Q: What is the target, and where does the binder sit on it?

A: It is an SCP2 sterol-binding domain-containing protein from a Thermoplasmatota archaeon. The site is a largely helical patch near its C-terminus, with exposed hydrophobic side chains bordered by charged and polar groups.

Q: Here is the target sequence: MSDEADGREVLERVLEEFKEKMEEDESLRDKMEDFDRDIQVDFESGEQYNLSLDGGDVSDIKDGELEDPDITLTSDAVTLRKLLDGEIGAMEAYAKDKINLDASFTDMLKFKNLL

And here is the starting minibinder, of 75 residues: SPELDDELVRLRFDIVISPFSAQVLAKFQRQNLAEGVEAVYNPDGTTTLVVIVKRRHADEVTRHVRELAASDAAQ

The two are predicted to dock like this:
């Protein structure tokens, strides 16, 4: 369905922009050096994807659900696009329940500081 | 004792954090740890955060508040 494709396409753009920031920003690279996580992304459309971070390297996006992800992000595709375009901040989106993040508090603070 | 660990305690923090950070902290604690969370922005620029938690969660809540305050100060 088009909603499923839209979510994946937005997620691909988010990851491409993250990779670009990693290339440009030494401070970001240093912060990510020890950040190894399996990430679940659940779209409100029902689409589920997963990926991993390993020392700042991002895996390909995989279809489906992980048994025990370190981090689960729940969102719709429009909200992720708005985050990508800078129309809304990550902390605002979280506080207003436009996204949900199931993660340790320390990991959440790391995301806050990255964005 | 185990019975004391389930007692509700009222924690109060007067800290300097951004309004959005206060909202984020309140949501996280309410969803994961707390029975109740209130946050009030004071005229002097501090935020008063009141958290109602089971005693066994009090140390973790305190640690989260301190981590967030330190994080905001570093930004």
């Amino acid at each position: 369905m088009s909603d499923e494709a839209d979510g994946r396409e937005v997620l691909e753009r988010v990851l491409e922009e993250f990779k670009e920031k990693m290339e440009e920003d030494e401070s970001l690279r240093d912060k990510m050096e020890d950040f190894d996580r399996d990430i679940q992304v659940d779209f409100e459309s029902g689409e589920q994807y997963n990926l991993s971070l390993d020392g700042g390297d991002v895996s390909d996006i995989k279809d489906g659900e992980l048994e025990d992800p370190d981090i689960t992000l729940t969102s719709d595709a429009v909200t992720l696009r708005k985050l990508l375009d800078g129309e809304i901040g990550a902390m605002e989106a979280y506080a207003k329940d436009k996204i949900n993040l199931d993660a340790s508090f320390t990991d959440m603070l790391k995301f806050k500081n990255l964005l | 004792s185990p019975e004391l660990d389930d007692e509700l305690v009222r924690l109060r923090f007067d800290i300097v954090i951004s309004p959005f950070s206060a909202q984020v902290l309140a949501k996280f604690q309410r969803q994961n740890l707390a029975e109740g969370v209130e946050a009030v922005y004071n005229p002097d620029g501090t935020t008063t955060l009141v958290v109602i938690v089971k005693r066994r969660h009090a140390d973790e809540v305190t640690r989260h508040v301190r981590e967030l305050a330190a994080s905001d100060a570093a930004q």

How do they meet?

A: The binder's second helix lays Val24, Leu25 and Phe28 across the target's Met91, Tyr94, Phe105 and Met108. Its third helix meets the target's Phe105, Leu109, Lys112 and Asn113. All structures and binding effects here, however believable, are computed rather than measured.

Q: Each step edits the baseline, the best binder so far. What comes of leucine 68 to methionine, in the third helix?

A: Predicted affinity rises sharply, and this becomes the baseline. Both side chains lie against the target's Phe105, Leu109 and Lys112, so new partners don't explain the gain. Unbranched, flexible methionine may simply fit among them better.

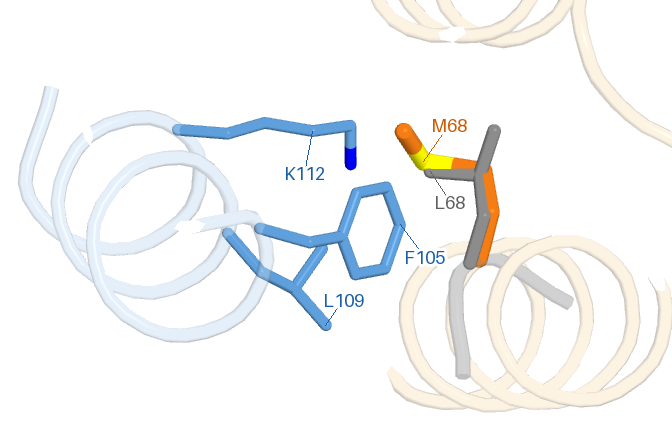
Leucine 68 to methionine, with the old side chain gray, the new one orange, and target Phe105, Leu109 and Lys112 blue. The close-ups each come from a single predicted structure, whose polar contacts are dashed; some don't hold up in repeat predictions, and the text doesn't count them.

Q: And threonine 47 to alanine, in the third strand?

A: It is computed to be highly unfavorable, so Thr47 stays. Threonine has no lasting contact with the target, yet the variant cannot be placed reliably. Beta-branched residues suit strands, so alanine may undermine the binder's own fold.

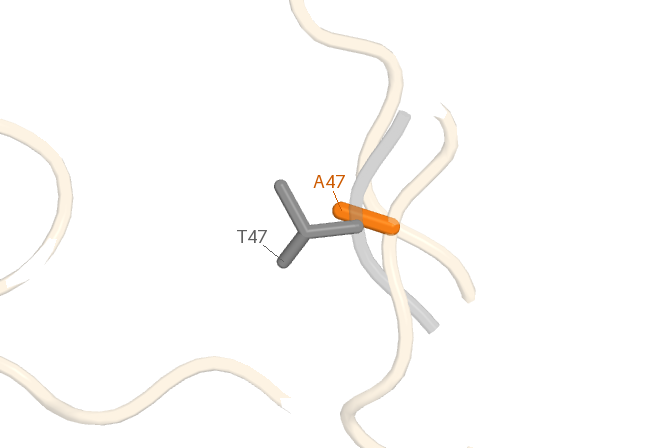
Threonine 47 to alanine, overlaid on the earlier pose, with no target residue close enough to draw.

Q: What about glutamate 67 to aspartate, in the third helix?

A: Predicted affinity falls, and the edit is dropped. Glu67 rests against target Phe105, whereas aspartate only grazes Leu109 and the binder sits differently. The charge is unchanged, which suggests that the lost reach matters.

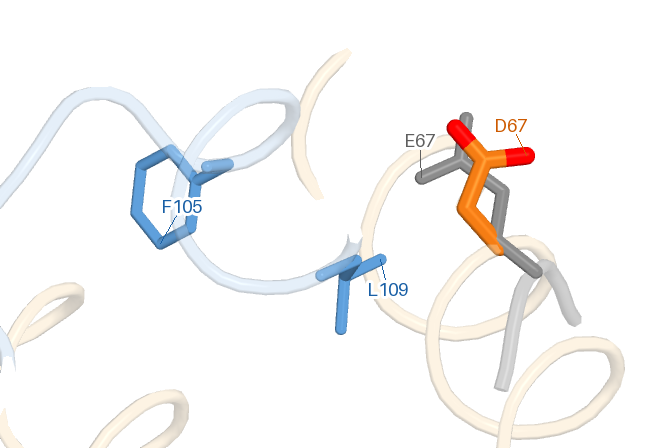
Glutamate 67 to aspartate, beside target Phe105 and Leu109.

Q: Farther along that helix, how does aspartate 72 to serine fare?

A: The variant is expected to be a much weaker binder and is set aside. Asp72 forms a salt bridge with target Lys112. Neutral serine cannot supply that charge pairing, and no dependable binding arrangement emerges.

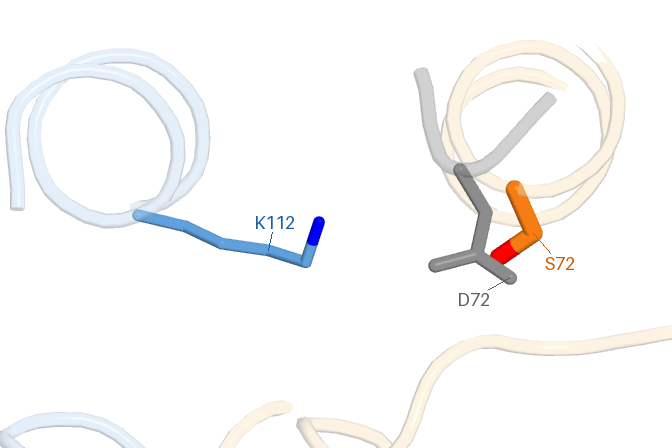
Aspartate 72 to serine, overlaid on the earlier pose beside target Lys112.

Q: And aspartate 72 to lysine?

A: Predicted affinity falls steeply, so Asp72 remains. The edit puts a positive charge where the salt bridge to target Lys112 was, probably turning attraction into repulsion, and the binder's placement becomes uncertain.

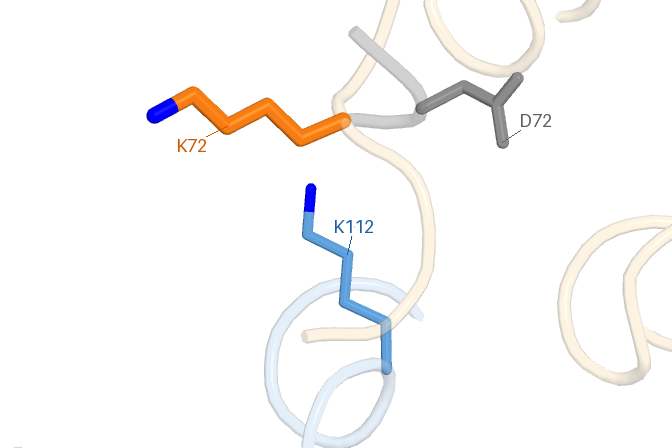
Aspartate 72 to lysine, beside target Lys112.

Q: What does glutamate 67 to phenylalanine do?

A: It is computed to be strongly unfavorable and is not kept. Glutamate's contact with target Phe105 gives way to a poorly defined complex. An aromatic ring might seem a natural partner there, but it may be too bulky or rigid.

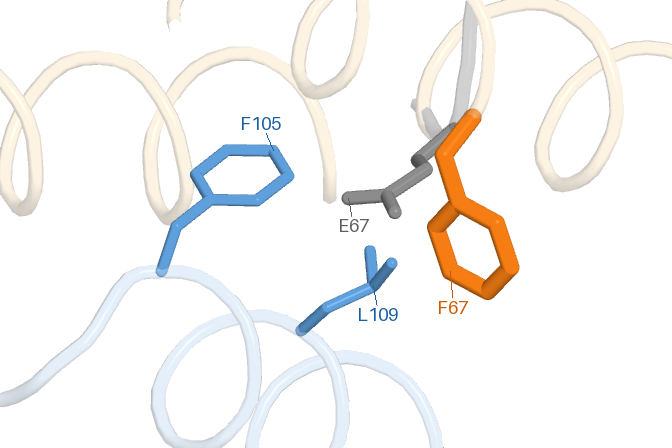
Glutamate 67 to phenylalanine, overlaid on the earlier pose near target Phe105 and Leu109.

Q: In the second helix, what about phenylalanine 28 to tryptophan?

A: This is expected to be a stronger binder, and Trp28 joins Met68 in the baseline. Tryptophan keeps the contacts with target Ser104, Phe105 and Met108 and adds a hydrogen bond to the backbone of Ala103. Its ring NH, which phenylalanine lacks, plausibly explains the gain. Elsewhere, binder Phe20 picks up target Ala90 and Lys112, binder Lys27 hydrogen-bonds to target Asn100, and binder Val24 loses target Met91.

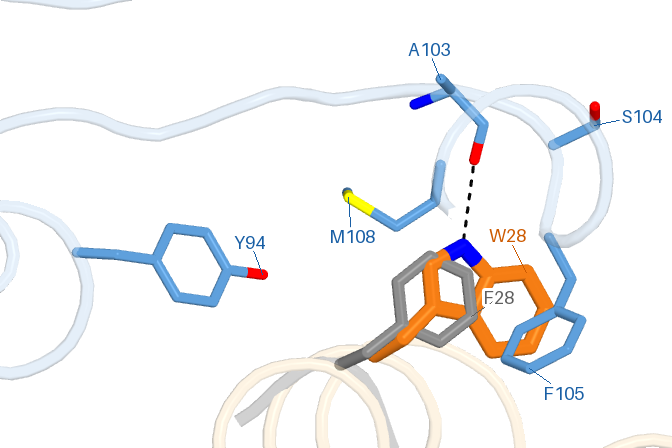
Phenylalanine 28 to tryptophan, among target Tyr94, Ala103, Ser104, Phe105 and Met108.

Q: How does aspartate 72 to glutamine compare with that baseline?

A: Predicted affinity falls, and aspartate is retained. Glutamine is polar but uncharged, and it makes no persistent contact in place of the salt bridge to target Lys112, the likely cost. Binder Val24 regains target Met91, while binder Phe20 loses target Ala90.

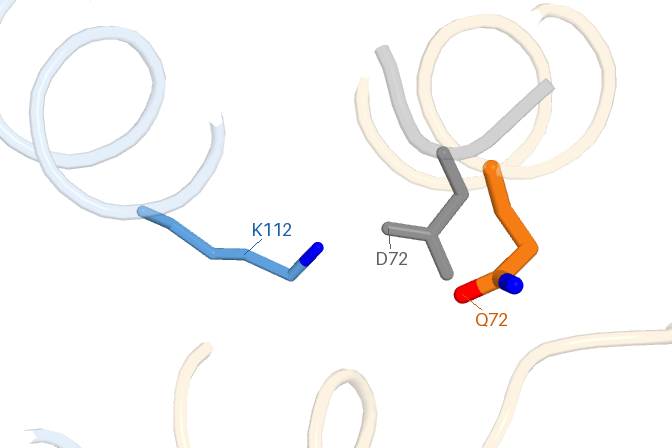
Aspartate 72 to glutamine, beside target Lys112.

Q: And phenylalanine 20 to leucine, in the second helix?

A: The edit is computed to be favorable and is carried forward. Phe20 touches target Ala90, Met91 and Lys112; leucine keeps only Met91, but binder Val24 also returns to that methionine. The smaller side chain may let the helix settle more comfortably.

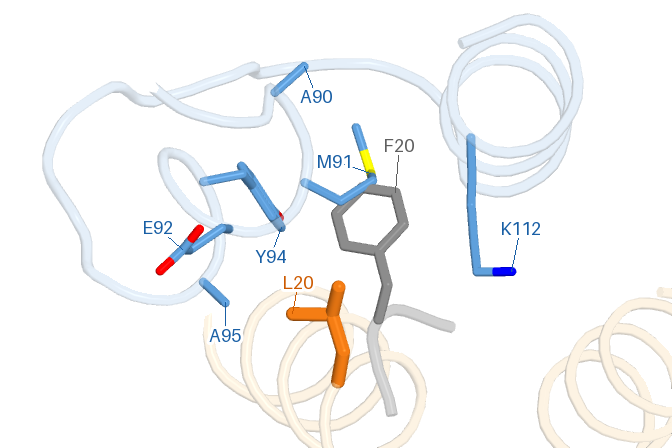
Phenylalanine 20 to leucine, with target Ala90, Met91, Glu92, Tyr94, Ala95 and Lys112.

Q: What happens with histidine 64 to tyrosine, in the third helix?

A: Predicted affinity falls a long way, so His64 stays. Histidine sits against target Phe105, whereas tyrosine meets Leu109 and Lys112 as the binder shifts. Binder Trp28, Arg30 and Leu33 gain contacts with target Leu109, Asp97 and Phe105, respectively. These apparently cannot make up for losing Trp28's backbone hydrogen bond, Val24's contact with target Met108 and Leu25's with target Phe105.

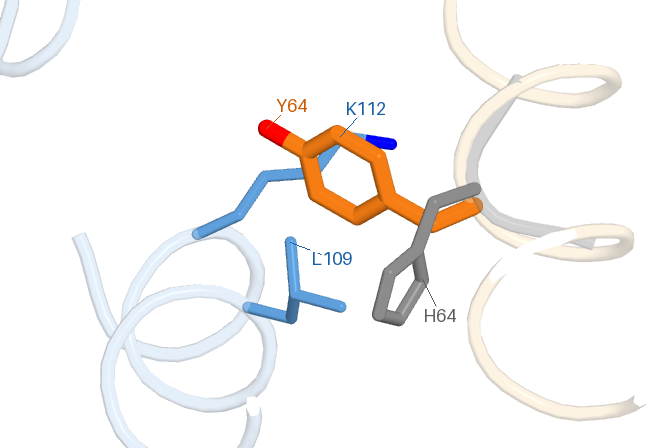
Histidine 64 to tyrosine, with the old binder overlaid on the new pose near target Leu109 and Lys112.

Q: What about glutamine 31 to tyrosine, in the second helix?

A: A much weaker binder is expected, and the baseline stands. Gln31 hydrogen-bonds to the backbone of target Leu101, while the variant has no reliable placement. A large ring probably cannot reproduce the amide's geometry.

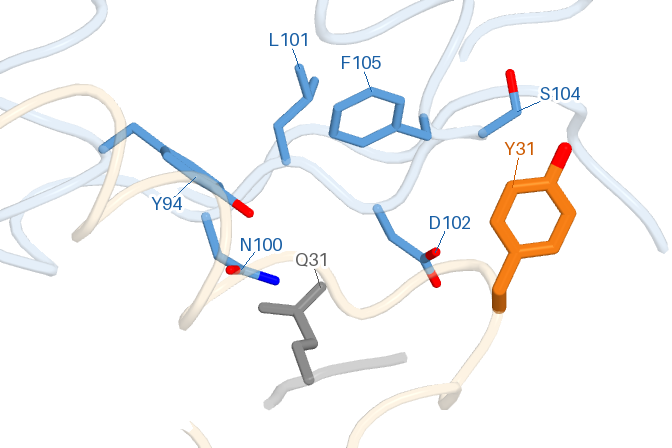
Glutamine 31 to tyrosine, overlaid on the earlier pose near target Tyr94, Asn100, Leu101, Asp102, Ser104 and Phe105.

Q: And histidine 64 to aspartate?

A: This step is computed to be very unfavorable and is discarded. Histidine's ring no longer lies against target Phe105, and the complex becomes uncertain. A short, charged side chain likely suits that hydrophobic neighbor poorly.

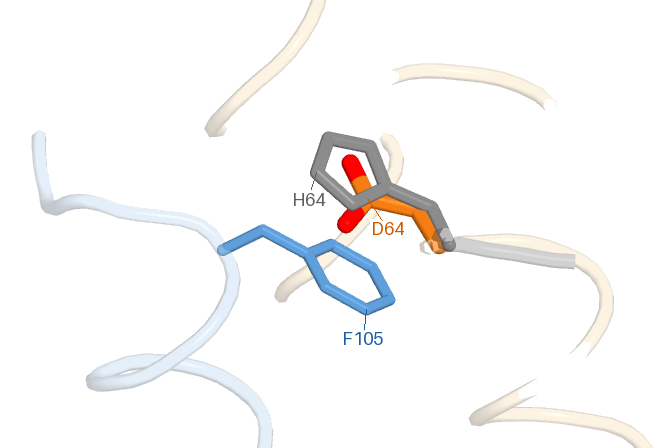
Histidine 64 to aspartate, overlaid on the earlier pose beside target Phe105.

Q: How does aspartate 72 to tyrosine turn out?

A: Predicted affinity falls sharply, leaving the baseline unchanged. Tyrosine cannot form the salt bridge to target Lys112, and no convincing pose appears. Like serine, lysine and glutamine, it lacks the negative charge this position seems to need.

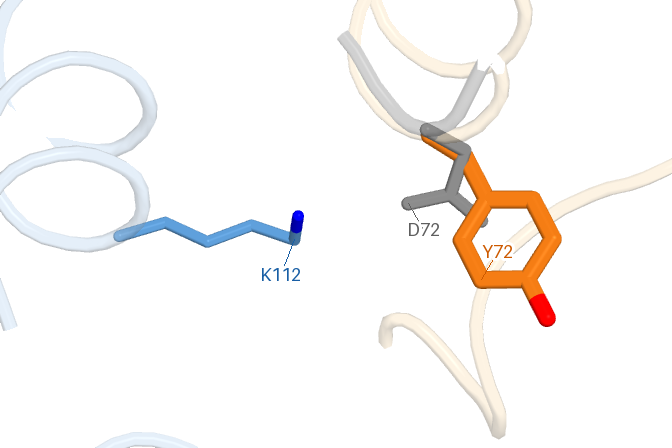
Aspartate 72 to tyrosine, overlaid on the earlier pose beside target Lys112.

Q: What comes of leucine 20 to methionine?

A: It is expected to be a far weaker binder, so Leu20 stays. Methionine keeps target Met91 and adds Glu92, while binder Val24 loses target Met108. That loss may contribute, but the contacts hardly explain so large an effect.

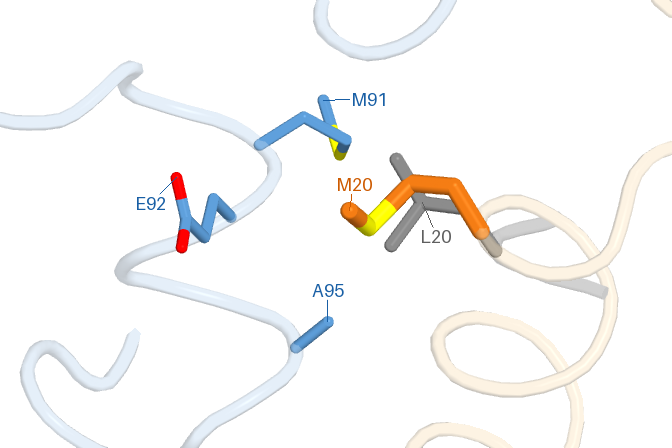
Leucine 20 to methionine, near target Met91, Glu92 and Ala95.

Q: And lysine 27 to serine, in the second helix?

A: The edit is computed to be highly unfavorable and is dropped. Lys27 lies along target Tyr94, forms a salt bridge with Asp97, and hydrogen-bonds to Asn100 and the backbones of Tyr94 and Ile99. Short, neutral serine presumably cannot sustain this network, and the binder's position is left unclear.

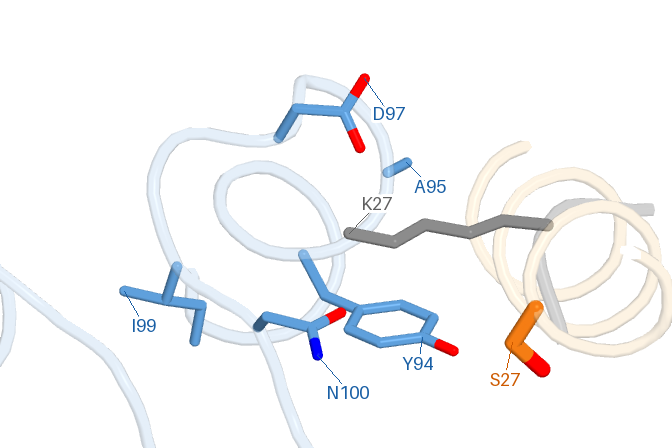
Lysine 27 to serine, overlaid on the earlier pose near target Tyr94, Ala95, Asp97, Ile99 and Asn100.

Q: What does glutamate 67 to leucine do?

A: Predicted affinity rises, and Leu67 enters the baseline. By this step glutamate only brushes target Phe105 and Leu109, whereas leucine settles against Phe105. It seems to offer more nonpolar surface than glutamate or aspartate without phenylalanine's bulk.

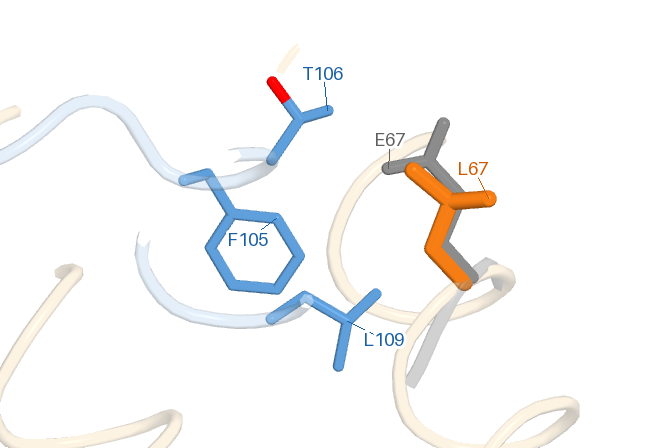
Glutamate 67 to leucine, beside target Phe105, Thr106 and Leu109.

Q: And arginine 63 to tryptophan, in the same helix?

A: A much weaker binder is expected, so Arg63 is kept. Arginine has no consistent target partner, yet with tryptophan the complex is poorly defined. The contacts do not explain this result.

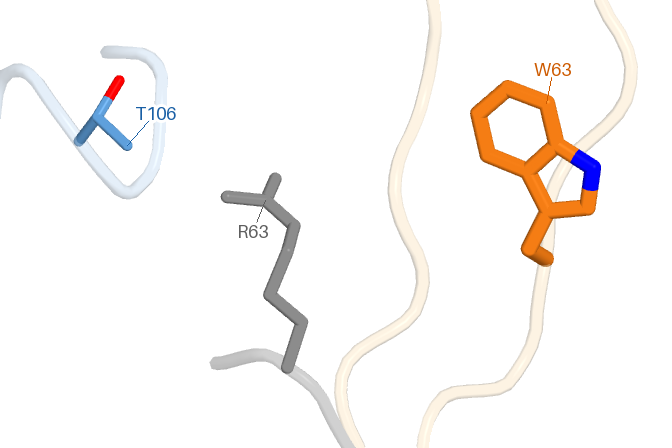
Arginine 63 to tryptophan, overlaid on the earlier pose near target Thr106.

Q: Which design comes out best overall?

A: The one combining leucine 68 to methionine, phenylalanine 28 to tryptophan, phenylalanine 20 to leucine and glutamate 67 to leucine. It is expected to be a far stronger binder than the start, and its interface is predicted with confidence.

Its sequence is: SPELDDELVRLRFDIVISPLSAQVLAKWQRQNLAEGVEAVYNPDGTTTLVVIVKRRHADEVTRHVRLMAASDAAQ

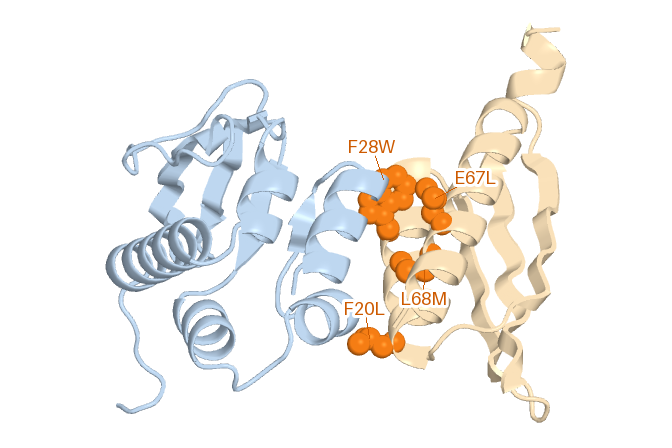
The whole final complex, with the target pale blue, the binder pale orange, and side chains that differ from the start as orange spheres.

Q: So what does this target want from a binder?

A: The predictions favor closely fitted packing around target Phe105, supplied by binder Leu25, Trp28, His64, Leu67 and Met68. Position 28 suits a large ring that can donate a hydrogen bond, 64 a compact ring, 67 a medium aliphatic side chain and 68 a flexible hydrophobic one. Nearby, they favor modest, branched side chains, Leu20 and Val24, against target Met91.

They also favor complementary polar groups around that patch: binder Lys27 for target Asp97 and the neighboring backbone, binder Asp72 for target Lys112, and binder Ser71 for target Asn113, with glutamine retained at 31.

They argue against removing the charges at 27 and 72, against aspartate at 64 or 67, and against methionine at 20. Added bulk is no general remedy, since the large aromatics tried at 31, 63, 64, 67 and 72 all lower predicted affinity. Even binder Thr47 and Arg63, with no steady target partner, appear best left alone.